# Side-chain recognition between a nanobody and a bacterial Hpt domain

The target was a bacterial Hpt domain-containing protein, possibly one domain of it: MQLPDDPVLRELLPEFLQTWQHDAVRILEAAQSHNEAELYRLGHTLKGTCLQFGLTELAELGIQLMECARTRAWDEVASLYEQILSGFRAVEQLLRNSAEKH

The starting binder was a nanobody: EVQLVESGGGLVQPGGSLRLSCAASGYTFGIRATGWYRQAPGKGREFVAAIFSDGTLLYADSVKGRFTISRDNSKNTVYLQMNSLRAEDTAVYYCAAVVYYGPWGVYWGQGTQVTVSS

Backbone model:
Amino acid sequence: MQLPDDPVLRELLPEFLQTWQHDAVRILEAAQSHNEAELYRLGHTLKGTCLQFGLTELAELGIQLMECARTRAWDEVASLYEQILSGFRAVEQLLRNSAEKH
Amino acid sequence: EVQLVESGGGLVQPGGSLRLSCAASGYTFGIRATGWYRQAPGKGREFVAAIFSDGTLLYADSVKGRFTISRDNSKNTVYLQMNSLRAEDTAVYYCAAVVYYGPWGVYWGQGTQVTVSS
Repeated sequence: MQLPDDPVLRELLPEFLQTWQHDAVRILEAAQSHNEAELYRLGHTLKGTCLQFGLTELAELGIQLMECARTRAWDEVASLYEQILSGFRAVEQLLRNSAEKH
Repeated sequence: EVQLVESGGGLVQPGGSLRLSCAASGYTFGIRATGWYRQAPGKGREFVAAIFSDGTLLYADSVKGRFTISRDNSKNTVYLQMNSLRAEDTAVYYCAAVVYYGPWGVYWGQGTQVTVSS
């Protein structure tokens, strides 16, 4: 997991992480309600935004959420959700380490 | 969607000045940052300066003290005042906006040419 090189995206990364950590519970809600369209949308959004910020491992998890939506694999979503949260925490730690160097 | 249009480029002598404009239209409420980037022939695109919605400013070391970024919210326009121009400042200058309105997005202008001729 690496931080983006672009200084603008790096400066915005804390807000990006906060918006996702706040909104990620919707992933579980969509699975619990069997909301295919919403789960697919959330997966697609996670993929696209994480690619923009250079977070390729998190983007791959977004692809897997989209597949869960397409195949109605509701039981698999909780594990992906935990992996997504773990990925966000790892990026936060990288930001803290980077801020300490300044 | 956000559209960006750069203007203000041109030919200038070393030591001269130019002011670039980046006019935004569309869903401008979600803009979190507007930045200037430049690309010289045969080189990669490099960061120049940015202004954030909270007023934070960033500059590349190569332009500090010579360039000033500013914003006029009434016109949805970001400016780059370029002073003490040098031949190495010759490039196509692009503005980009980082936008949040549910998804995050990055939008780019078409670029404006700056040429500093010694």

All structures and binding outcomes here were computed, not measured. Numbering runs sequentially along each chain rather than by an antibody scheme.

The nanobody sat on a mostly helical surface. Its framework Y37 hydrogen-bonded to target D6, while its F47, F52, L58 and V98 covered a largely nonpolar patch formed by target P7, V8, L9 and L12. In CDR1, R32 paired with target E15. In CDR3, W104 lay against target E15, F16, T49 and F53 and hydrogen-bonded to T19.

## Trial 1: R32P/V98D

Binder R32 touched target L12 besides pairing with E15, and binder V98 rested on target L9 and L12. Variant R32P/V98D behaved in prediction as a severely compromised binder. No reliable pose emerged. Losing a salt bridge and placing a carboxylate against leucines could each have been costly.

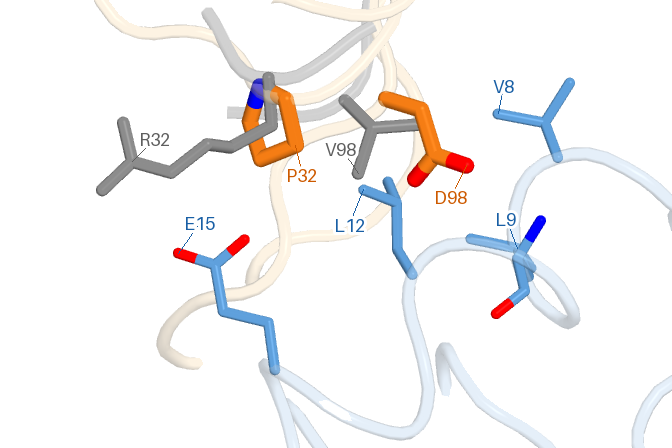
R32P/V98D overlaid on the earlier pose, with old side chains gray, new ones orange, and target V8, L9, L12 and E15 blue. These views use one predicted model apiece and draw its polar contacts as dashes; the text follows the consensus of the predictions, so the two can differ.

## Trial 2: A50D/L58F

In CDR2, A50 grazed target V8 and L58 leaned on target P7. For the A50D/L58F variant, predicted binding was far weaker. It could not be placed with confidence, although a charge beside nonpolar V8 was a plausible liability.

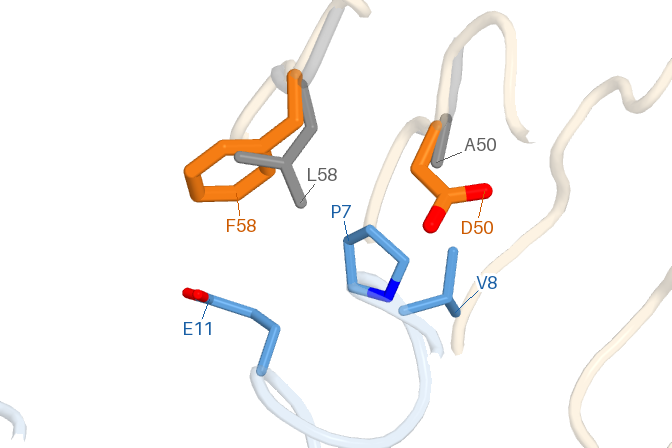
A50D/L58F overlaid on the earlier pose, near target P7, V8 and E11.

## Trial 3: T56K/V106I

Binder T56, in CDR2, scarcely reached target E11, while V106, in CDR3, lay against target Q52. T56K/V106I was predicted to bind more tightly than the start and became the baseline. K56 formed a salt bridge with target E11, and I106 settled on target L9. Either the charge pairing or the nonpolar contact could explain the gain.

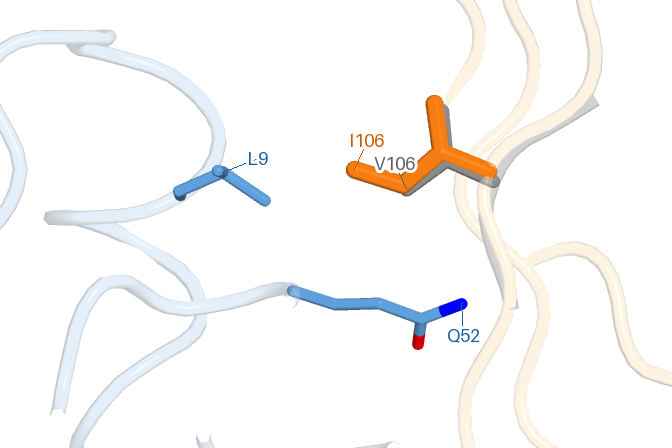
V106I with target L9 and Q52.

## Trial 4: G105H/I106Q

Binder G105 brushed target Q52, and I106 rested on target L9. Variant G105H/I106Q was modelled as an improved binder and carried forward. H105 made a backbone hydrogen bond with target Q52, whereas Q106 only skimmed target D6 and Q52. The new bond may have outweighed the lost packing.

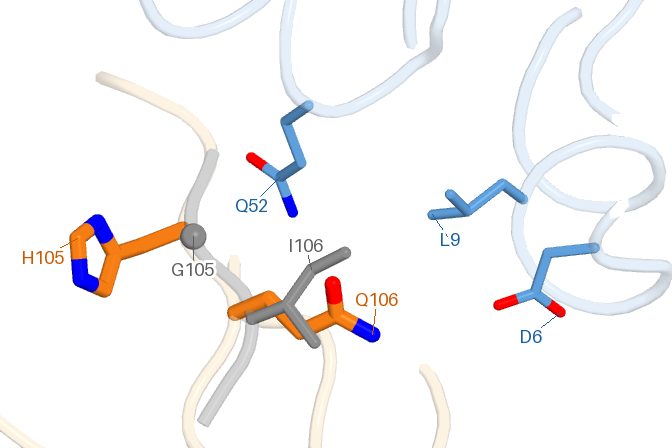
G105H/I106Q with target D6, L9 and Q52.

## Trial 5: W104Y/H105Y

Binder W104 spanned target E15, F16, T19, T49 and F53, beside the bond from H105 to target Q52. For W104Y/H105Y, computed binding fell below the baseline. Y104 hydrogen-bonded to target E15 and kept F16 and F53, but lost T19 and T49; Y105 merely grazed target Q52. Tyrosine was probably too small to reach everything the indole had.

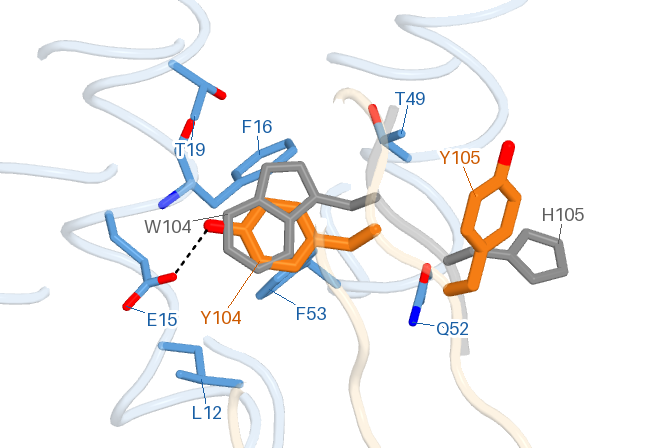
W104Y/H105Y with target E15, F16, T19, T49, Q52 and F53.

## Trial 6: Y100P/Q106W

In CDR3, Y100 lay on target T19, and Q106 lightly touched target D6 and Q52. Y100P/Q106W was predicted to be looser than the baseline. W106 gained contact with target V8, L9 and Q52, but P100 left T19, and binder W104 lost its hydrogen bond there. Proline may have shifted the loop.

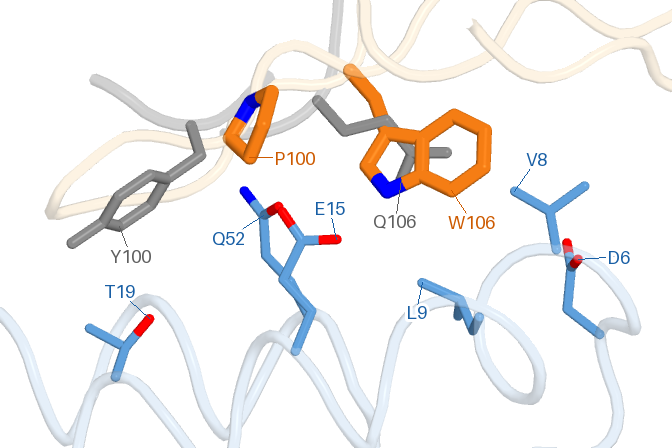
Y100P/Q106W with target V8, L9, E15, T19 and Q52.

## Trial 7: L58F/Y100H

Binder L58 and Y100 rested on target P7 and T19, respectively. Variant L58F/Y100H behaved computationally as a much poorer binder. F58 moved onto target E11, where binder K56 lost its packing, and H100 hardly reached target E15 or T19. Crowding at E11 and reduced coverage of T19 may both have contributed.

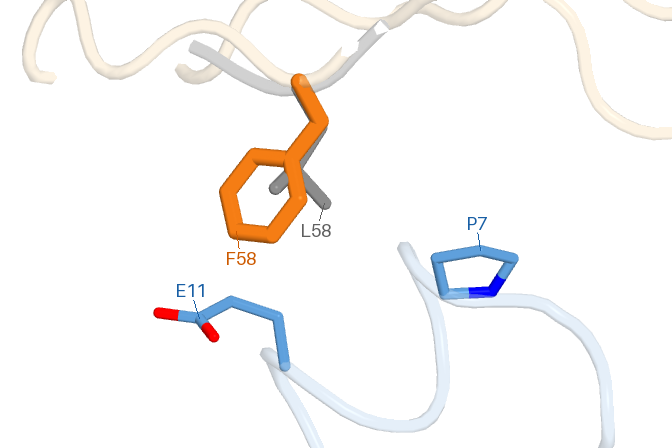
L58F with target P7 and E11.

## Trial 8: R32H/A33W

In CDR1, R32 engaged target L12 and E15, while A33 skimmed target V8 and L12. For R32H/A33W, predicted binding dropped sharply, and no dependable pose was found. Short, mostly neutral histidine was unlikely to preserve the salt bridge, and tryptophan may not have fitted.

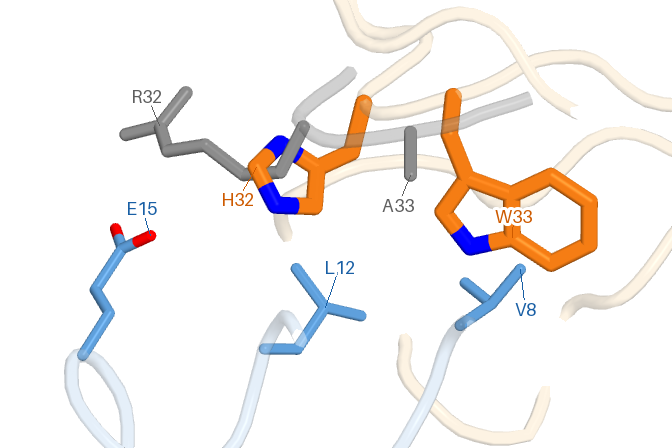
R32H/A33W with target V8, L12 and E15.

## Trial 9: G30A/P103T

Binder G30, in CDR1, had no lasting target contact, and P103, in CDR3, brushed target T45 and T49. G30A/P103T was predicted to be tighter and became the new baseline. Contacts at both positions were unchanged and did not explain the gain; altered loop flexibility was one possibility.

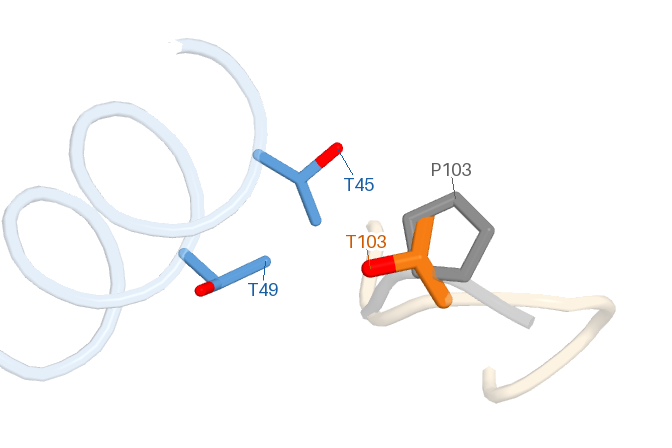
P103T with target T45 and T49.

## Trial 10: Y101H/Q106I

Binder Y101 did not consistently touch the target, and Q106 now lay against target Q52. Variant Y101H/Q106I was modelled as roughly equivalent to the baseline, which was retained. H101 remained unengaged. I106 added contact with target L9 while binder H105 lost its backbone bond, changes that may have cancelled.

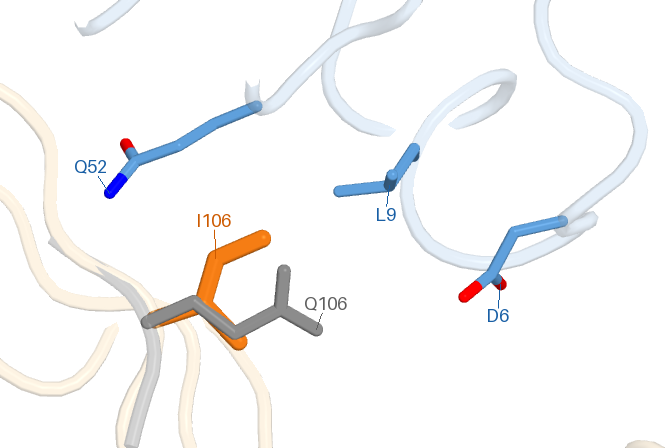
Q106I with target D6, L9 and Q52.

## Trial 11: T103H/H105T

Binder T103 grazed target T45 and T49, and H105 held its bond to target Q52. For T103H/H105T, the interface was predicted to bind less well. H103 kept the same light contacts, but T105 only brushed Q52. The lost bond may have mattered, although trial 10 had absorbed that loss.

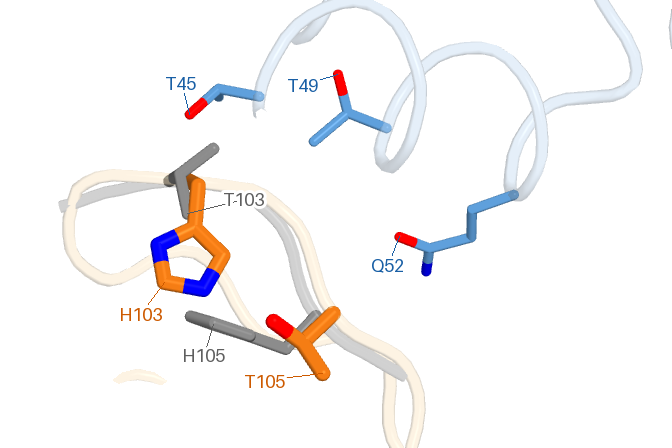
T103H/H105T with target T45, T49 and Q52.

## Trial 12: V98L/Q106M

Binder V98 sat on target L12, and Q106 on target Q52. V98L/Q106M was computed to be looser than the baseline. L98 reached target L9, L12 and F53, and M106 kept target Q52, but binder W104 lost target T49 and H105 lost its bond. The added bulk possibly displaced the rest of CDR3.

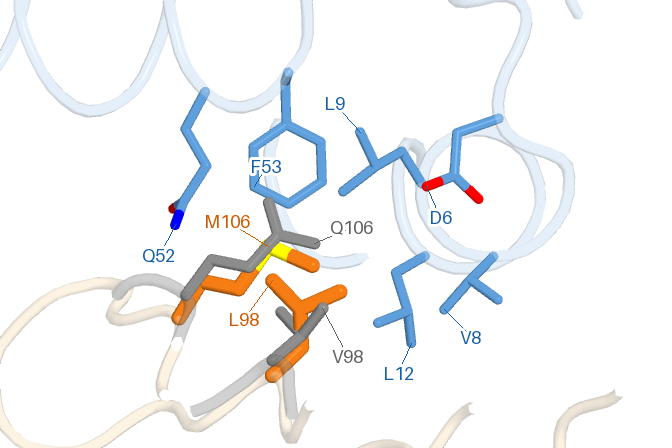
V98L/Q106M with target L9, L12, Q52 and F53.

## Trial 13: F52D/W104P

Binder F52, in CDR2, covered target V8, E11 and L12, while W104 made the broadest CDR3 contact. Variant F52D/W104P behaved in prediction as a greatly weakened binder. D52 lay beside the like-charged target E11, and P104 kept target F16, T49 and F53 but lost E15 and T19. Charge repulsion and lost aromatic surface probably both counted.

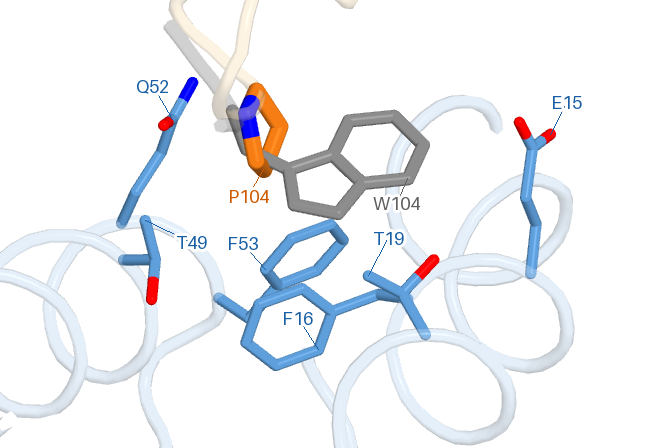
W104P with target E15, F16, T19, T49 and F53.

## Trial 14: F52Y/L58E

Binder F52 lay over target V8, E11 and L12, and L58 against target P7. For F52Y/L58E, predicted binding was about the same, and the baseline stood. Y52 preserved the ring's contacts, while E58 only grazed P7. This suggested that close packing at binder position 58 was dispensable.

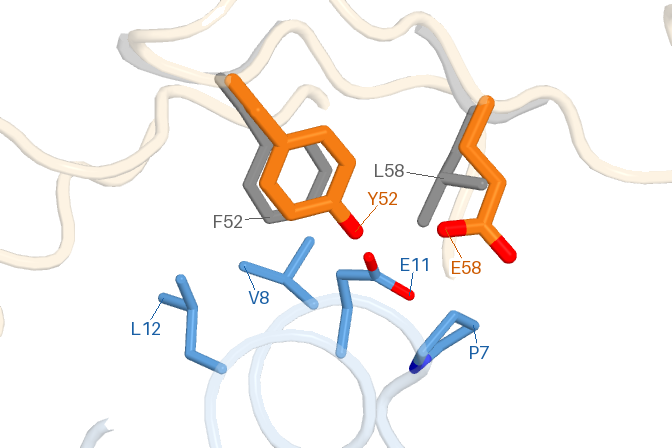
F52Y/L58E with target P7, V8, E11 and L12.

## Trial 15: L58R/Q106H

Binder L58 touched target P7, and Q106 touched target Q52. L58R/Q106H was predicted to be nearly indistinguishable from the baseline and was not adopted. R58 formed a salt bridge with target E11, and H106 kept target Q52. Any benefit may have been offset as binder W104 lost target T49 and H105 lost its bond.

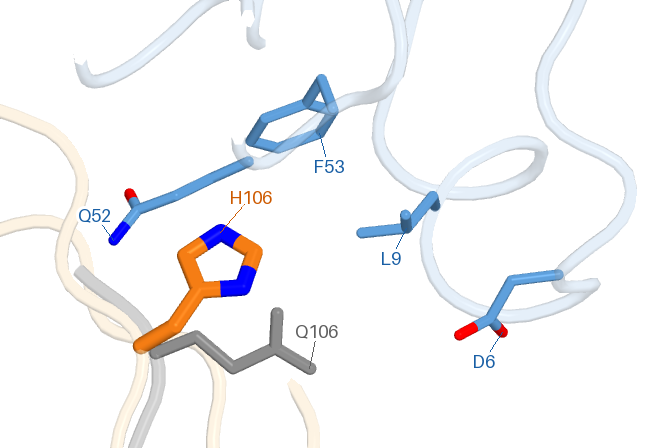
Q106H with target D6, L9, Q52 and F53.

## Trial 16: Y100P/H105G

Binder Y100 rested on target T19, and H105 bonded to target Q52. Variant Y100P/H105G was modelled as a compromised binder. P100 only skimmed target E15 and G105 disengaged, while binder W104 and Q106 lost target T19 and Q52, respectively. As in trial 6, proline may have disturbed the loop.

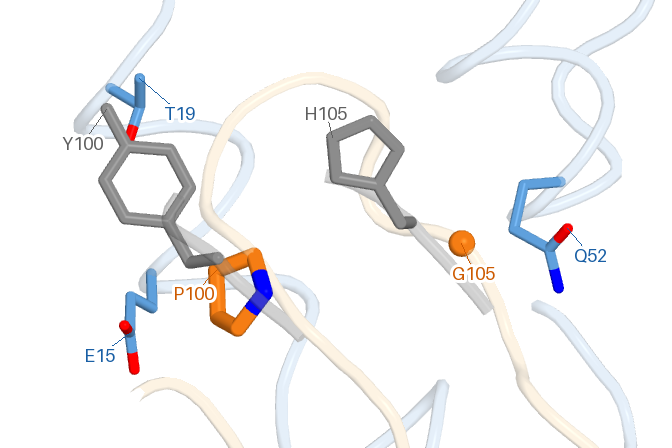
Y100P/H105G with target E15, T19 and Q52.

## What the target wants from a binder

The best design combined G30A/T56K/P103T/G105H/V106Q and was predicted to bind far better than the start, with a confidently modelled interface: EVQLVESGGGLVQPGGSLRLSCAASGYTFAIRATGWYRQAPGKGREFVAAIFSDGKLLYADSVKGRFTISRDNSKNTVYLQMNSLRAEDTAVYYCAAVVYYGTWHQYWGQGTQVTVSS

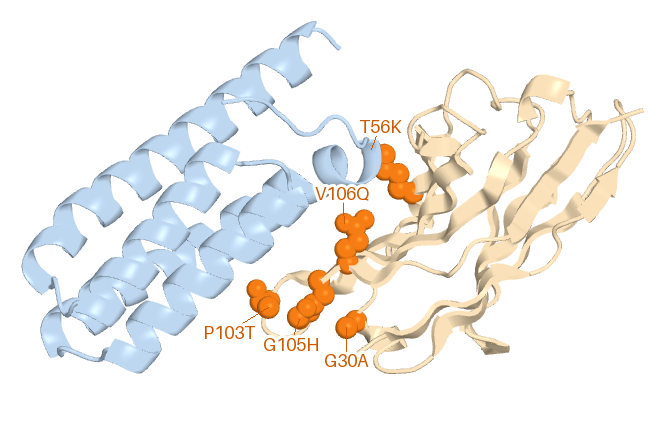
The final complex, with the target pale blue, the binder pale orange and side chains differing from the start as orange spheres.

The predictions favored nonpolar cover for target P7, V8, L9 and L12, with an aromatic ring at binder position 52 and compact valine at 98. Alongside, positively charged binder R32 and K56 met target E15 and E11. Framework Y37 and F47 kept their contacts but were never varied.

In CDR3, the predictions favored tryptophan at 104 reaching from target T19 to F53, tyrosine at 100 on target T19, and histidine at 105 and glutamine at 106 beside target Q52. Binder positions 58 and 106 tolerated some variety, and extra contacts there did not ensure better predicted binding.

The predictions disfavored variants with aspartate at binder positions 50, 52 or 98, proline at 32, 100 or 104, added bulk at 33 or 98, or phenylalanine at 58. Because substitutions always came in pairs, each single-position preference remains an inference.